# Fitting a minibinder to a putative transposase from Halorhodospira

A helical surface that mixes methionines and aromatic rings with charged side chains poses a double problem: a binder must cover the greasy parts without stranding the charges away from water or a partner. Here that surface belongs to a putative transposase from Halorhodospira, possibly a single domain of it.

Target sequence: MTGIVSRSRQEGRQEGRQEGRQEGRLESEAKMLARMLERRFGPVNNQQLERIRSADEQTLWAWSDRVFQADSADEVLDSQS

Starting minibinder, 68 residues: QNASSLAKFVENLFKNSDEEVKKTLAAKSKLDELEKLMEEENPDEVEEKILKIFDKGIEAYKKIKAAQ

Predicted starting complex, target first:
């Protein structure tokens, strides 16, 4: 398991810029999901917001598939995956 | 760019909804309007427009549930 730190540091610089843009996209999707839950189910608590903000894009998309069908924000987020 | 990703996120949500929700959301003309907003790249307006479409989707879904 050798040399990974050196390579990761260089790619981290380039990926840092790319991930900065991807983090912006992720933030936009997370923000939109949180707003949708808020409009449908009322205020989202801090625990739910933290889960939404830390989720990857695949998870956010899976949750969005259930927003219309669910009866509560917890049901959307607990359908897991 | 972020608007494009967000629009695909929303399009996926609408495509997975019931047929009655799609009918209420005004099929193609609403999607064409969203695509046009994405080209403007005004993220605040895109988000608000998406939420308004989402509200109509919620109303449609509630009507479907109430009819059952």
């Amino acid at each position: 398991m050798t040399g990974i730190v050196s390579r990761s540091r260089q790619e981290g610089r380039q990926e840092g810029r790319q991930e900065g843009r991807q983090e912006g996209r992720l933030e936009s999707e997370a923000k939109m999901l949180a707003r949708m839950l808020e409009r449908r189910f009322g205020p989202v608590n801090n625990q739910q917001l933290e889960r939404i903000r830390s989720a990857d894009e695949q998870t956010l998309w899976a949750w969005s598939d259930r927003v219309f069908q669910a009866d509560s924000a917890d049901e959307v987020l607990d359908s897991q995956s | 760019q972020n608007a494009s990703s967000l629009a695909k996120f929303v399009e996926n949500l609408f495509k997975n909804s019931d047929e009655e929700v799609k009918k209420t959301l005004a099929a193609k003309s609403k999607l064409d309007e969203l695509e046009k907003l994405m080209e403007e790249e005004n993220p605040d307006e895109v988000e608000e427009k998406i939420l308004k479409i989402f509200d109509k989707g919620i109303e449609a879904y509630k009507k479907i549930k109430a009819a059952q």

The binder meets the target through its first and third helices. Each step makes substitutions in the incumbent, the best design so far. All structures and changes in binding are computed predictions, and none has been checked by measurement.

## 1. Positions 12 and 55

N to K at position 12 comes with D to Q at position 55. Binder N12 touches target W61 and hydrogen-bonds to D65, while binder D55 forms a salt bridge with target R39.

Versus the incumbent, the pair is predicted to bind worse and is dropped. The variant cannot be placed reliably on the target. Losing the charge opposite R39 is a plausible cost, but neither substitution is tested alone.

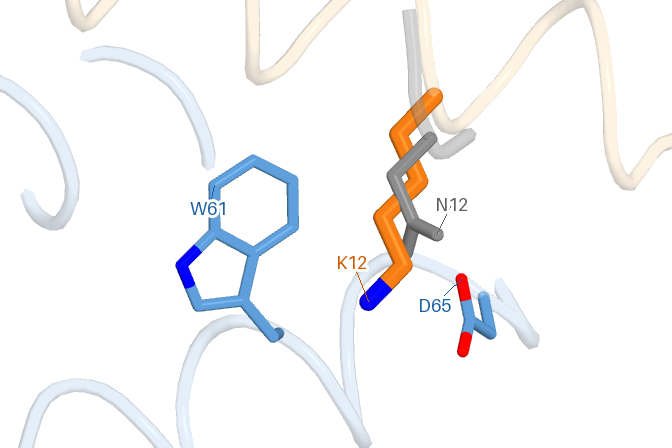
N to K at position 12 beside target W61 and D65, with the old side chain gray, the new one orange and target residues blue. Only one of the repeated predictions is pictured each time, with dashes for its possible hydrogen bonds; only those that persist from model to model count as bonds in the text.

## 2. Position 61

Y to Q at position 61 replaces a third-helix ring lying against target F68 and Q69.

Introduced into the incumbent, it produces essentially no change in predicted binding and is not kept. The glutamine hydrogen-bonds to the backbone of target F68, and binder L25 now reaches that residue too, perhaps compensating for the missing ring.

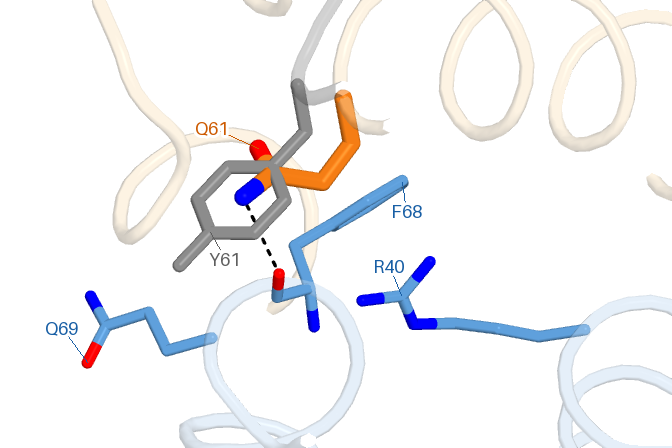
Y to Q at position 61, with target R40, F68 and Q69.

## 3. Positions 6 and 9

L to V at position 6 accompanies F to K at position 9. Binder L6 touches target M32, and binder F9 nestles among target E29, M32, L33, L60, W61 and S64.

In our computational screen, the pair is predicted to weaken binding, so the incumbent stays. No dependable bound structure emerges. Burying lysine's charge in a largely nonpolar pocket is probably costly, though the shorter valine may contribute.

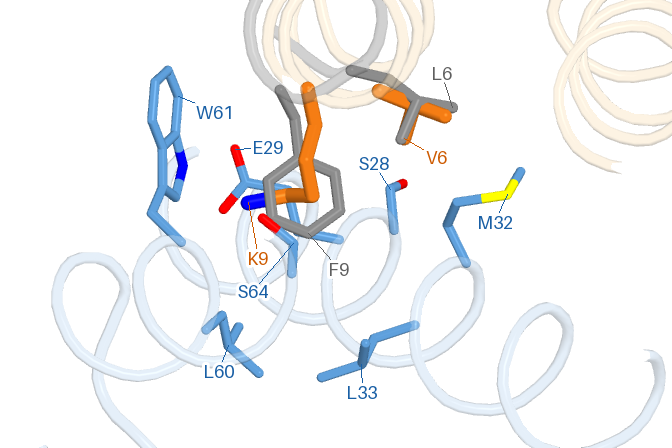
F to K at position 9 and L to V at position 6, laid onto the earlier design's pose near target E29, M32, L33 and W61.

## 4. Positions 9, 10, 12 and 22

This step combines F to Y at position 9, V to F at position 10, N to A at position 12 and K to A at position 22. In the binder, F9 fills the pocket, V10 grazes target M36, N12 meets target W61 and D65, and loop residue K22 has no lasting contact.

Versus the incumbent, the combination is computed to bind worse and is discarded. Its placement is uncertain. A buried hydroxyl, crowding at position 10 or the removal of asparagine's hydrogen bond could each be responsible.

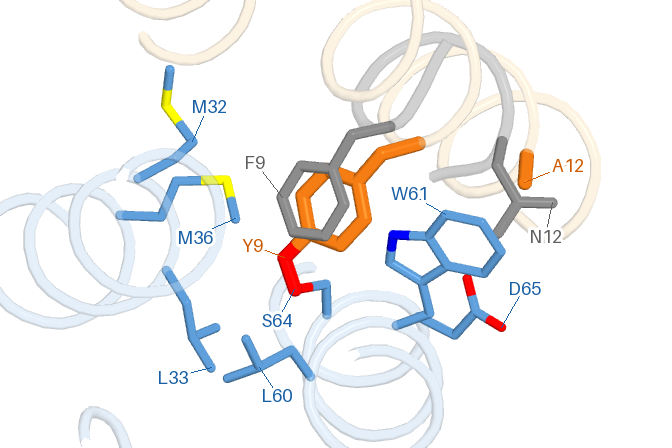
F to Y at position 9 and N to A at position 12, near target M32, M36, W61 and D65.

## 5. Position 17

S to W at position 17 enlarges a first-helix residue that rests on target F68.

Introduced into the incumbent, it produces no net change in modelled binding, and serine stays. Tryptophan touches target F68, but binder L13 and F54 stop doing so. The large ring seems to trade existing packing for its own.

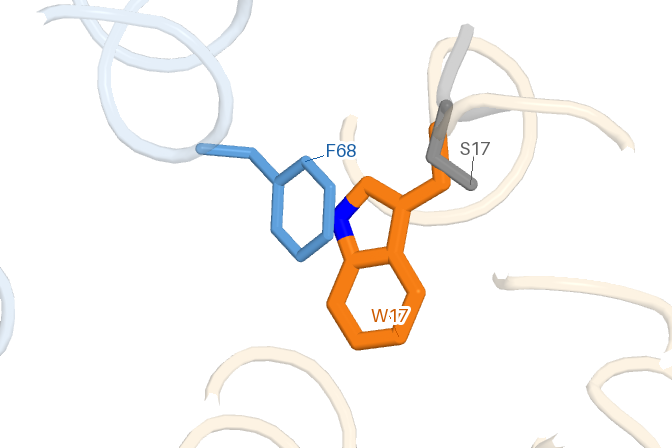
S to W at position 17 beside target F68.

## 6. Positions 54 and 55

F to P at position 54 is paired with D to Q at position 55. Binder F54 covers target M36, V67 and F68, and binder D55 pairs with target R39.

In our computational screen, these substitutions are predicted to weaken binding greatly and are rejected. The new contacts cannot be assigned. Proline lacks the backbone NH that a helix uses for hydrogen bonding, so it may distort the third helix just as an aromatic ring and a charge are removed.

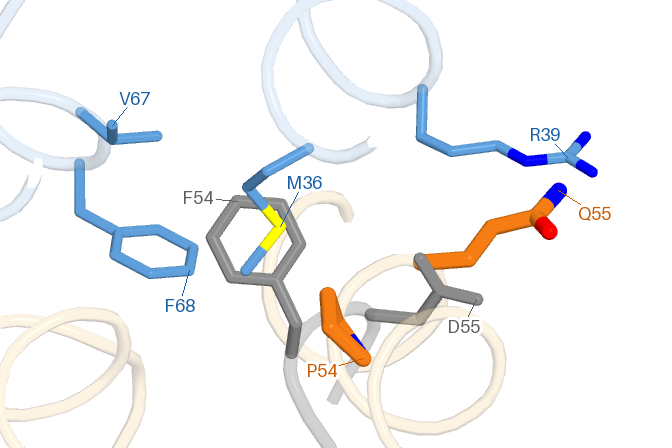
F to P at position 54 and D to Q at position 55, with target M36, R39, V67 and F68.

## 7. Positions 9, 48, 51 and 61

The substitutions are F to L at position 9, E to R at position 48, L to A at position 51 and Y to R at position 61. Binder F9 occupies the pocket. On the binder's third helix, E48 pairs with target R35, L51 touches target M32, R35 and R39, and Y61 meets target F68 and Q69.

Versus the incumbent, this set is expected to bind worse and is set aside. Leucine gains target M36 but misses M32, L33 and L60, while alanine keeps only R39. Binder R48 finds no steady partner, and binder E47 loses its bridge to target K31. Binder R61 touches target F68 and hydrogen-bonds to its backbone, but sits near the like-charged R40. Thinner packing and poorer charge matching probably both matter.

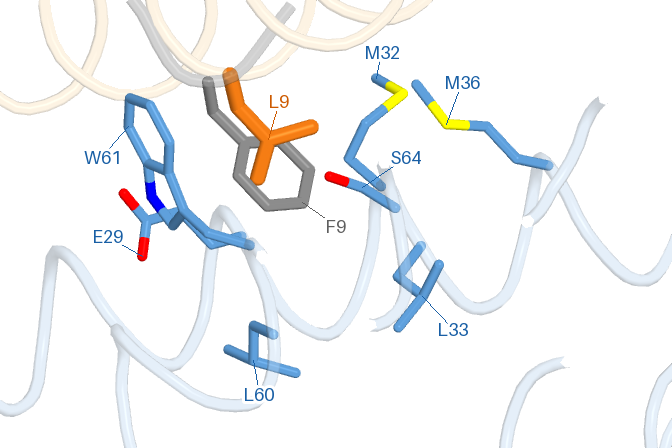
F to L at position 9 among target E29, M32, L33, M36, L60, W61 and S64.

## 8. Positions 9 and 13

F to H at position 9 alters the pocket residue, and L to W at position 13 alters its neighbor one turn along, which touches target M36, S64 and F68.

Introduced into the incumbent, the pair produces a predicted loss in binding and goes no further. The complex is too uncertain to interpret. Histidine may be too polar for the pocket, or tryptophan too bulky beside it.

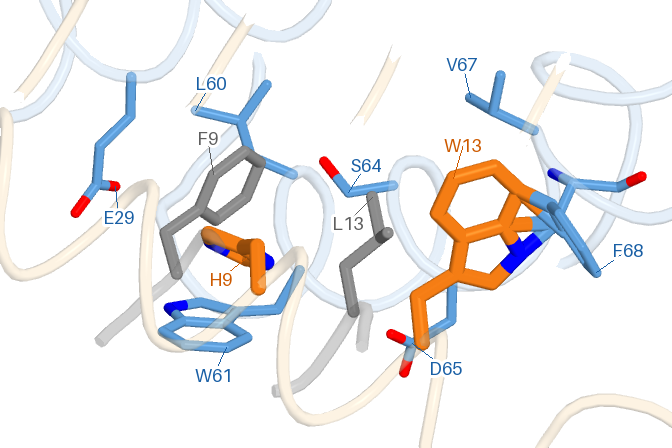
F to H at position 9 and L to W at position 13, near target E29, W61, S64 and F68.

## 9. Positions 9 and 12

F to W at position 9 comes with N to R at position 12. Binder F9 sits in the pocket, with binder N12 alongside on target W61 and D65.

In our computational screen, the pair is predicted to leave binding about unchanged, and the incumbent stays. Tryptophan touches target M32, L33, M36, W61 and S64, while arginine lies against W61 and forms a salt bridge with D65. The pocket appears to accept a larger hydrophobic ring, although one substitution could be offsetting the other.

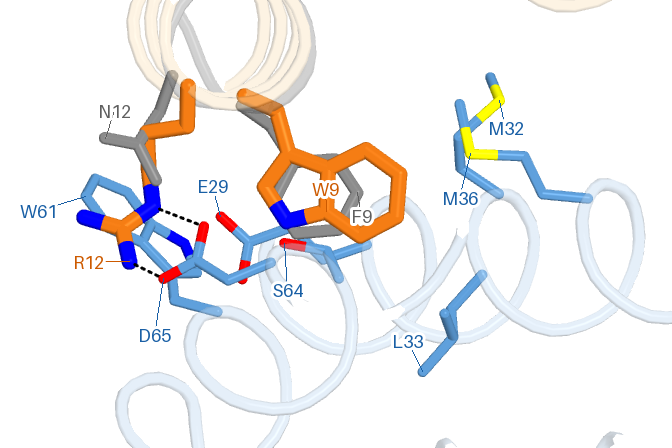
F to W at position 9 and N to R at position 12, near target M32, M36, W61 and D65.

## 10. Position 47

E to I at position 47 replaces a third-helix glutamate that lies against target K31 and M32 and forms salt bridges with K31 and R35.

Versus the incumbent, the variant is predicted to bind worse, so glutamate remains. There is no trustworthy picture of the new interface, but isoleucine cannot pair with either positive charge, which likely explains the loss.

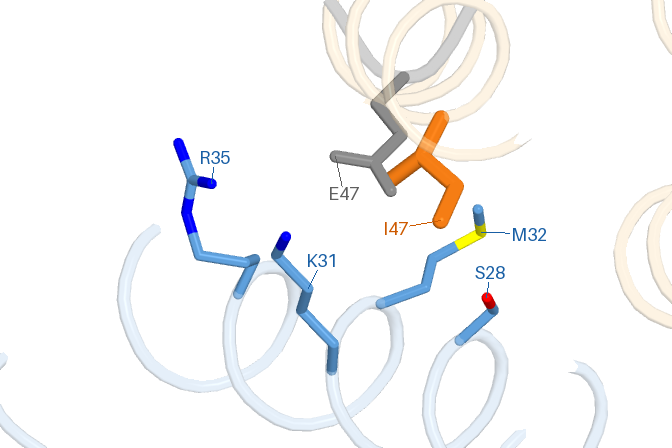
E to I at position 47, with target S28, K31, M32 and R35.

## 11. Position 14

F to D at position 14 exchanges a first-helix ring in contact with target F68 for a short acid.

Introduced into the incumbent, it produces a computed loss in binding and is not retained. How the variant would sit is unclear. A carboxylate prefers water and is presumably a poor replacement for packing between two rings.

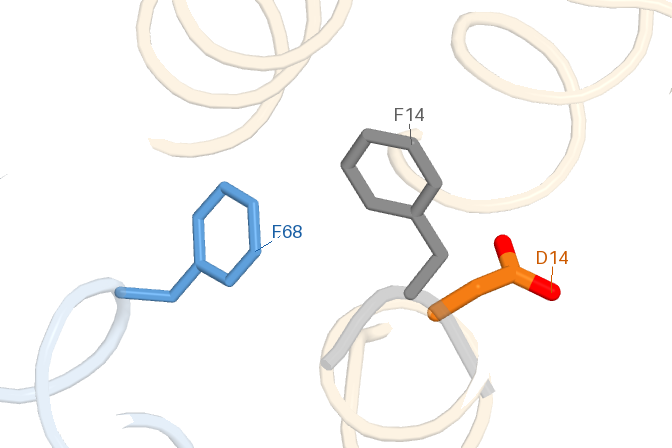
F to D at position 14 beside target F68.

## 12. Positions 13 and 39

L to A at position 13 accompanies E to K at position 39. Binder L13 touches target M36, S64 and F68, whereas binder E39, on the second helix, has no steady contact.

In our computational screen, the pair is predicted to strengthen binding, and the variant becomes the incumbent. Alanine touches target F68, and lysine stays off the interface. Binder V10 gains target M32, and binder N12 trades its hydrogen bond to target D65 for bonds to S64 and the W61 backbone. A smaller residue may let the first helix settle better, though an indirect effect of the charge reversal cannot be excluded.

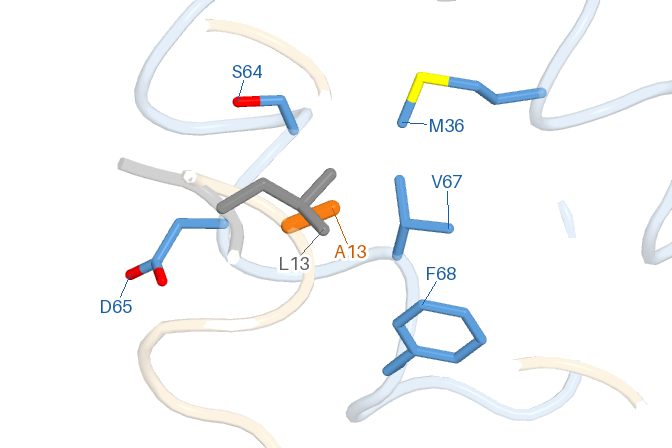
L to A at position 13, with target M36, S64, D65, V67 and F68.

## 13. Positions 16, 27, 38 and 50

This step makes N to K at position 16, A to F at position 27, M to K at position 38 and I to L at position 50. Binder N16 hydrogen-bonds to target D65, and binder I50 touches target M32. The binder's second-helix residues A27 and M38 make no lasting contact.

Versus the incumbent, the variant is predicted to bind better, and all four substitutions are carried forward. Binder K16 lies against target D65 and hydrogen-bonds through its backbone to Q69. Binder F27 reaches target F68, binder L50 keeps target M32, and binder K38 remains unengaged.

Elsewhere, binder N12 regains its bond to target D65, and binder Y61 bonds to the target F68 backbone. Binder E48 and L51 lose target R39, and binder I58 loses target F68. Bringing the second helix onto F68 may help, but no substitution is isolated.

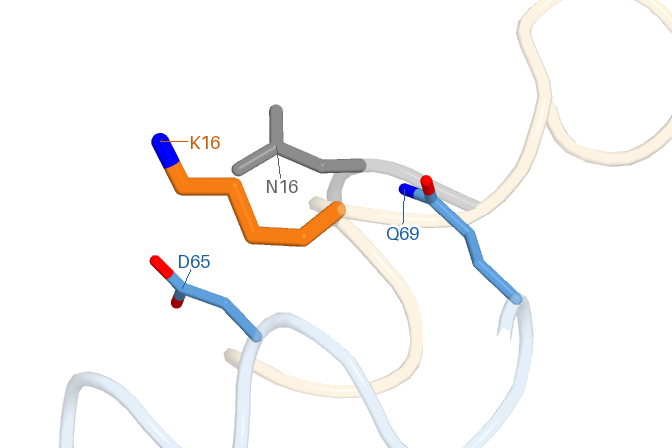
N to K at position 16, with target D65 and Q69.

## 14. Position 22

K to V at position 22 changes a loop residue that has no steady contact with the target.

Introduced into the incumbent, it produces a predicted gain in binding and is kept. Valine makes no steady contact either. However, binder F9 gains target M36, binder L51 regains target R39, and the backbone of binder S17 hydrogen-bonds to target Q69. The residue's own contacts do not explain the gain, which may arise through the loop's influence on helix placement.

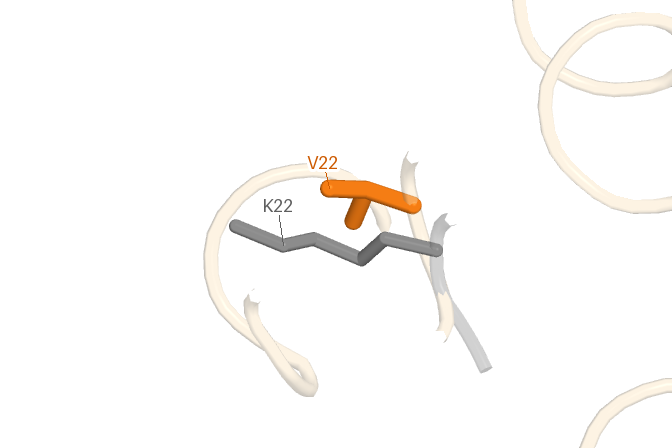
K to V at position 22, with no target residue near enough to draw.

## 15. Positions 48, 51, 57 and 61

The third helix receives E to Q at position 48, L to M at position 51, G to Y at position 57 and Y to F at position 61. In the binder, E48 pairs with target R35, L51 lies across target M32, R35 and R39, G57 only brushes target F68, and Y61 rests against it.

In our computational screen, the set is predicted to weaken binding sharply and is dropped. Glutamine loses the salt bridge, while methionine keeps leucine's partners. Both new rings touch target F68, and the phenylalanine also meets R40. Binder K16 gains a salt bridge to target D65 and binder I58 reaches target F68, but binder F27 leaves that ring. Hydrogen bonds from binder N12 to target D65 and from binder S17 to target Q69 also disappear. The missing charge and crowding around F68 are both plausible causes.

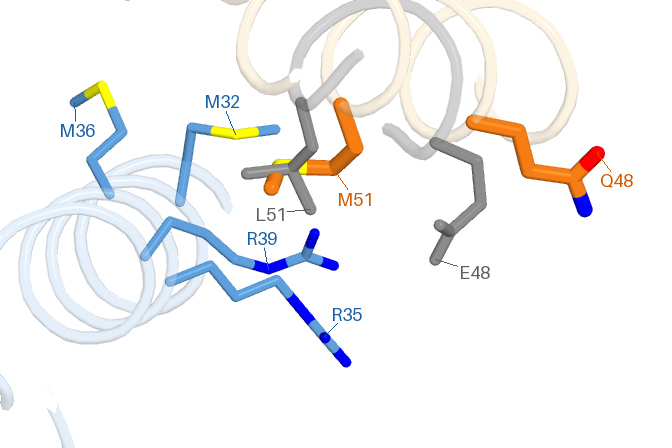
L to M at position 51 and E to Q at position 48, with target M32, R35, M36 and R39.

## 16. Positions 12 and 51

N to S at position 12 comes with L to F at position 51. Binder N12 hydrogen-bonds to target S64, D65 and the W61 backbone, and binder L51 touches target M32, R35 and R39.

Versus the incumbent, the pair is predicted to bind far worse and is rejected. Serine still touches target W61 but hydrogen-bonds only to D65. Phenylalanine keeps leucine's partners, yet binder F9 and V10 lose target M36, and binder L50 loses target M32. The ring may wedge the surfaces apart while serine thins the polar network.

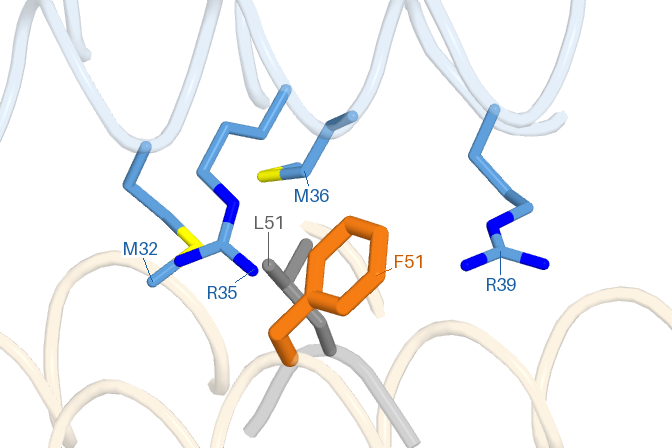
L to F at position 51, with target M32, R35, M36 and R39.

## The resulting design

The best design is the incumbent from step 14, which is predicted to bind far better than the start. Its new residues are A13, K16, V22, F27, K38, K39 and L50, and its interface is modelled with confidence.

Final sequence: QNASSLAKFVENAFKKSDEEVVKTLAFKSKLDELEKLKKEENPDEVEEKLLKIFDKGIEAYKKIKAAQ

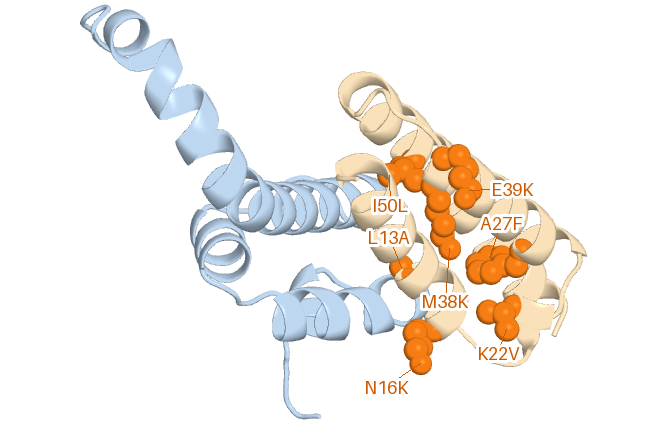
The whole final complex, with the target pale blue, the binder pale orange and side chains that differ from the start as orange spheres.

## What this target wants from a binder

The predictions favor a hydrophobic center with matched polar edges. Binder F9 fills the pocket around target M32, L33 and W61. Binder L6, V10, L50 and L51 cover target M32, while binder F14, F27, F54 and Y61 surround target F68. At the edges, the favored design has a hydrogen-bonding asparagine at position 12 and acids at positions 47, 48 and 55, facing target K31, R35 and R39. Valine at loop position 22 is favored on its own, and a small alanine at position 13 as part of a pair.

The predictions argue most directly against replacing the binder's acid at position 47 with a hydrophobe, or its ring at position 14 with an acid. Combined substitutions also suggest avoiding smaller or more polar residues at position 9, extra bulk at positions 13, 51 and 57, proline within the third helix, and positive charges facing the target's arginines.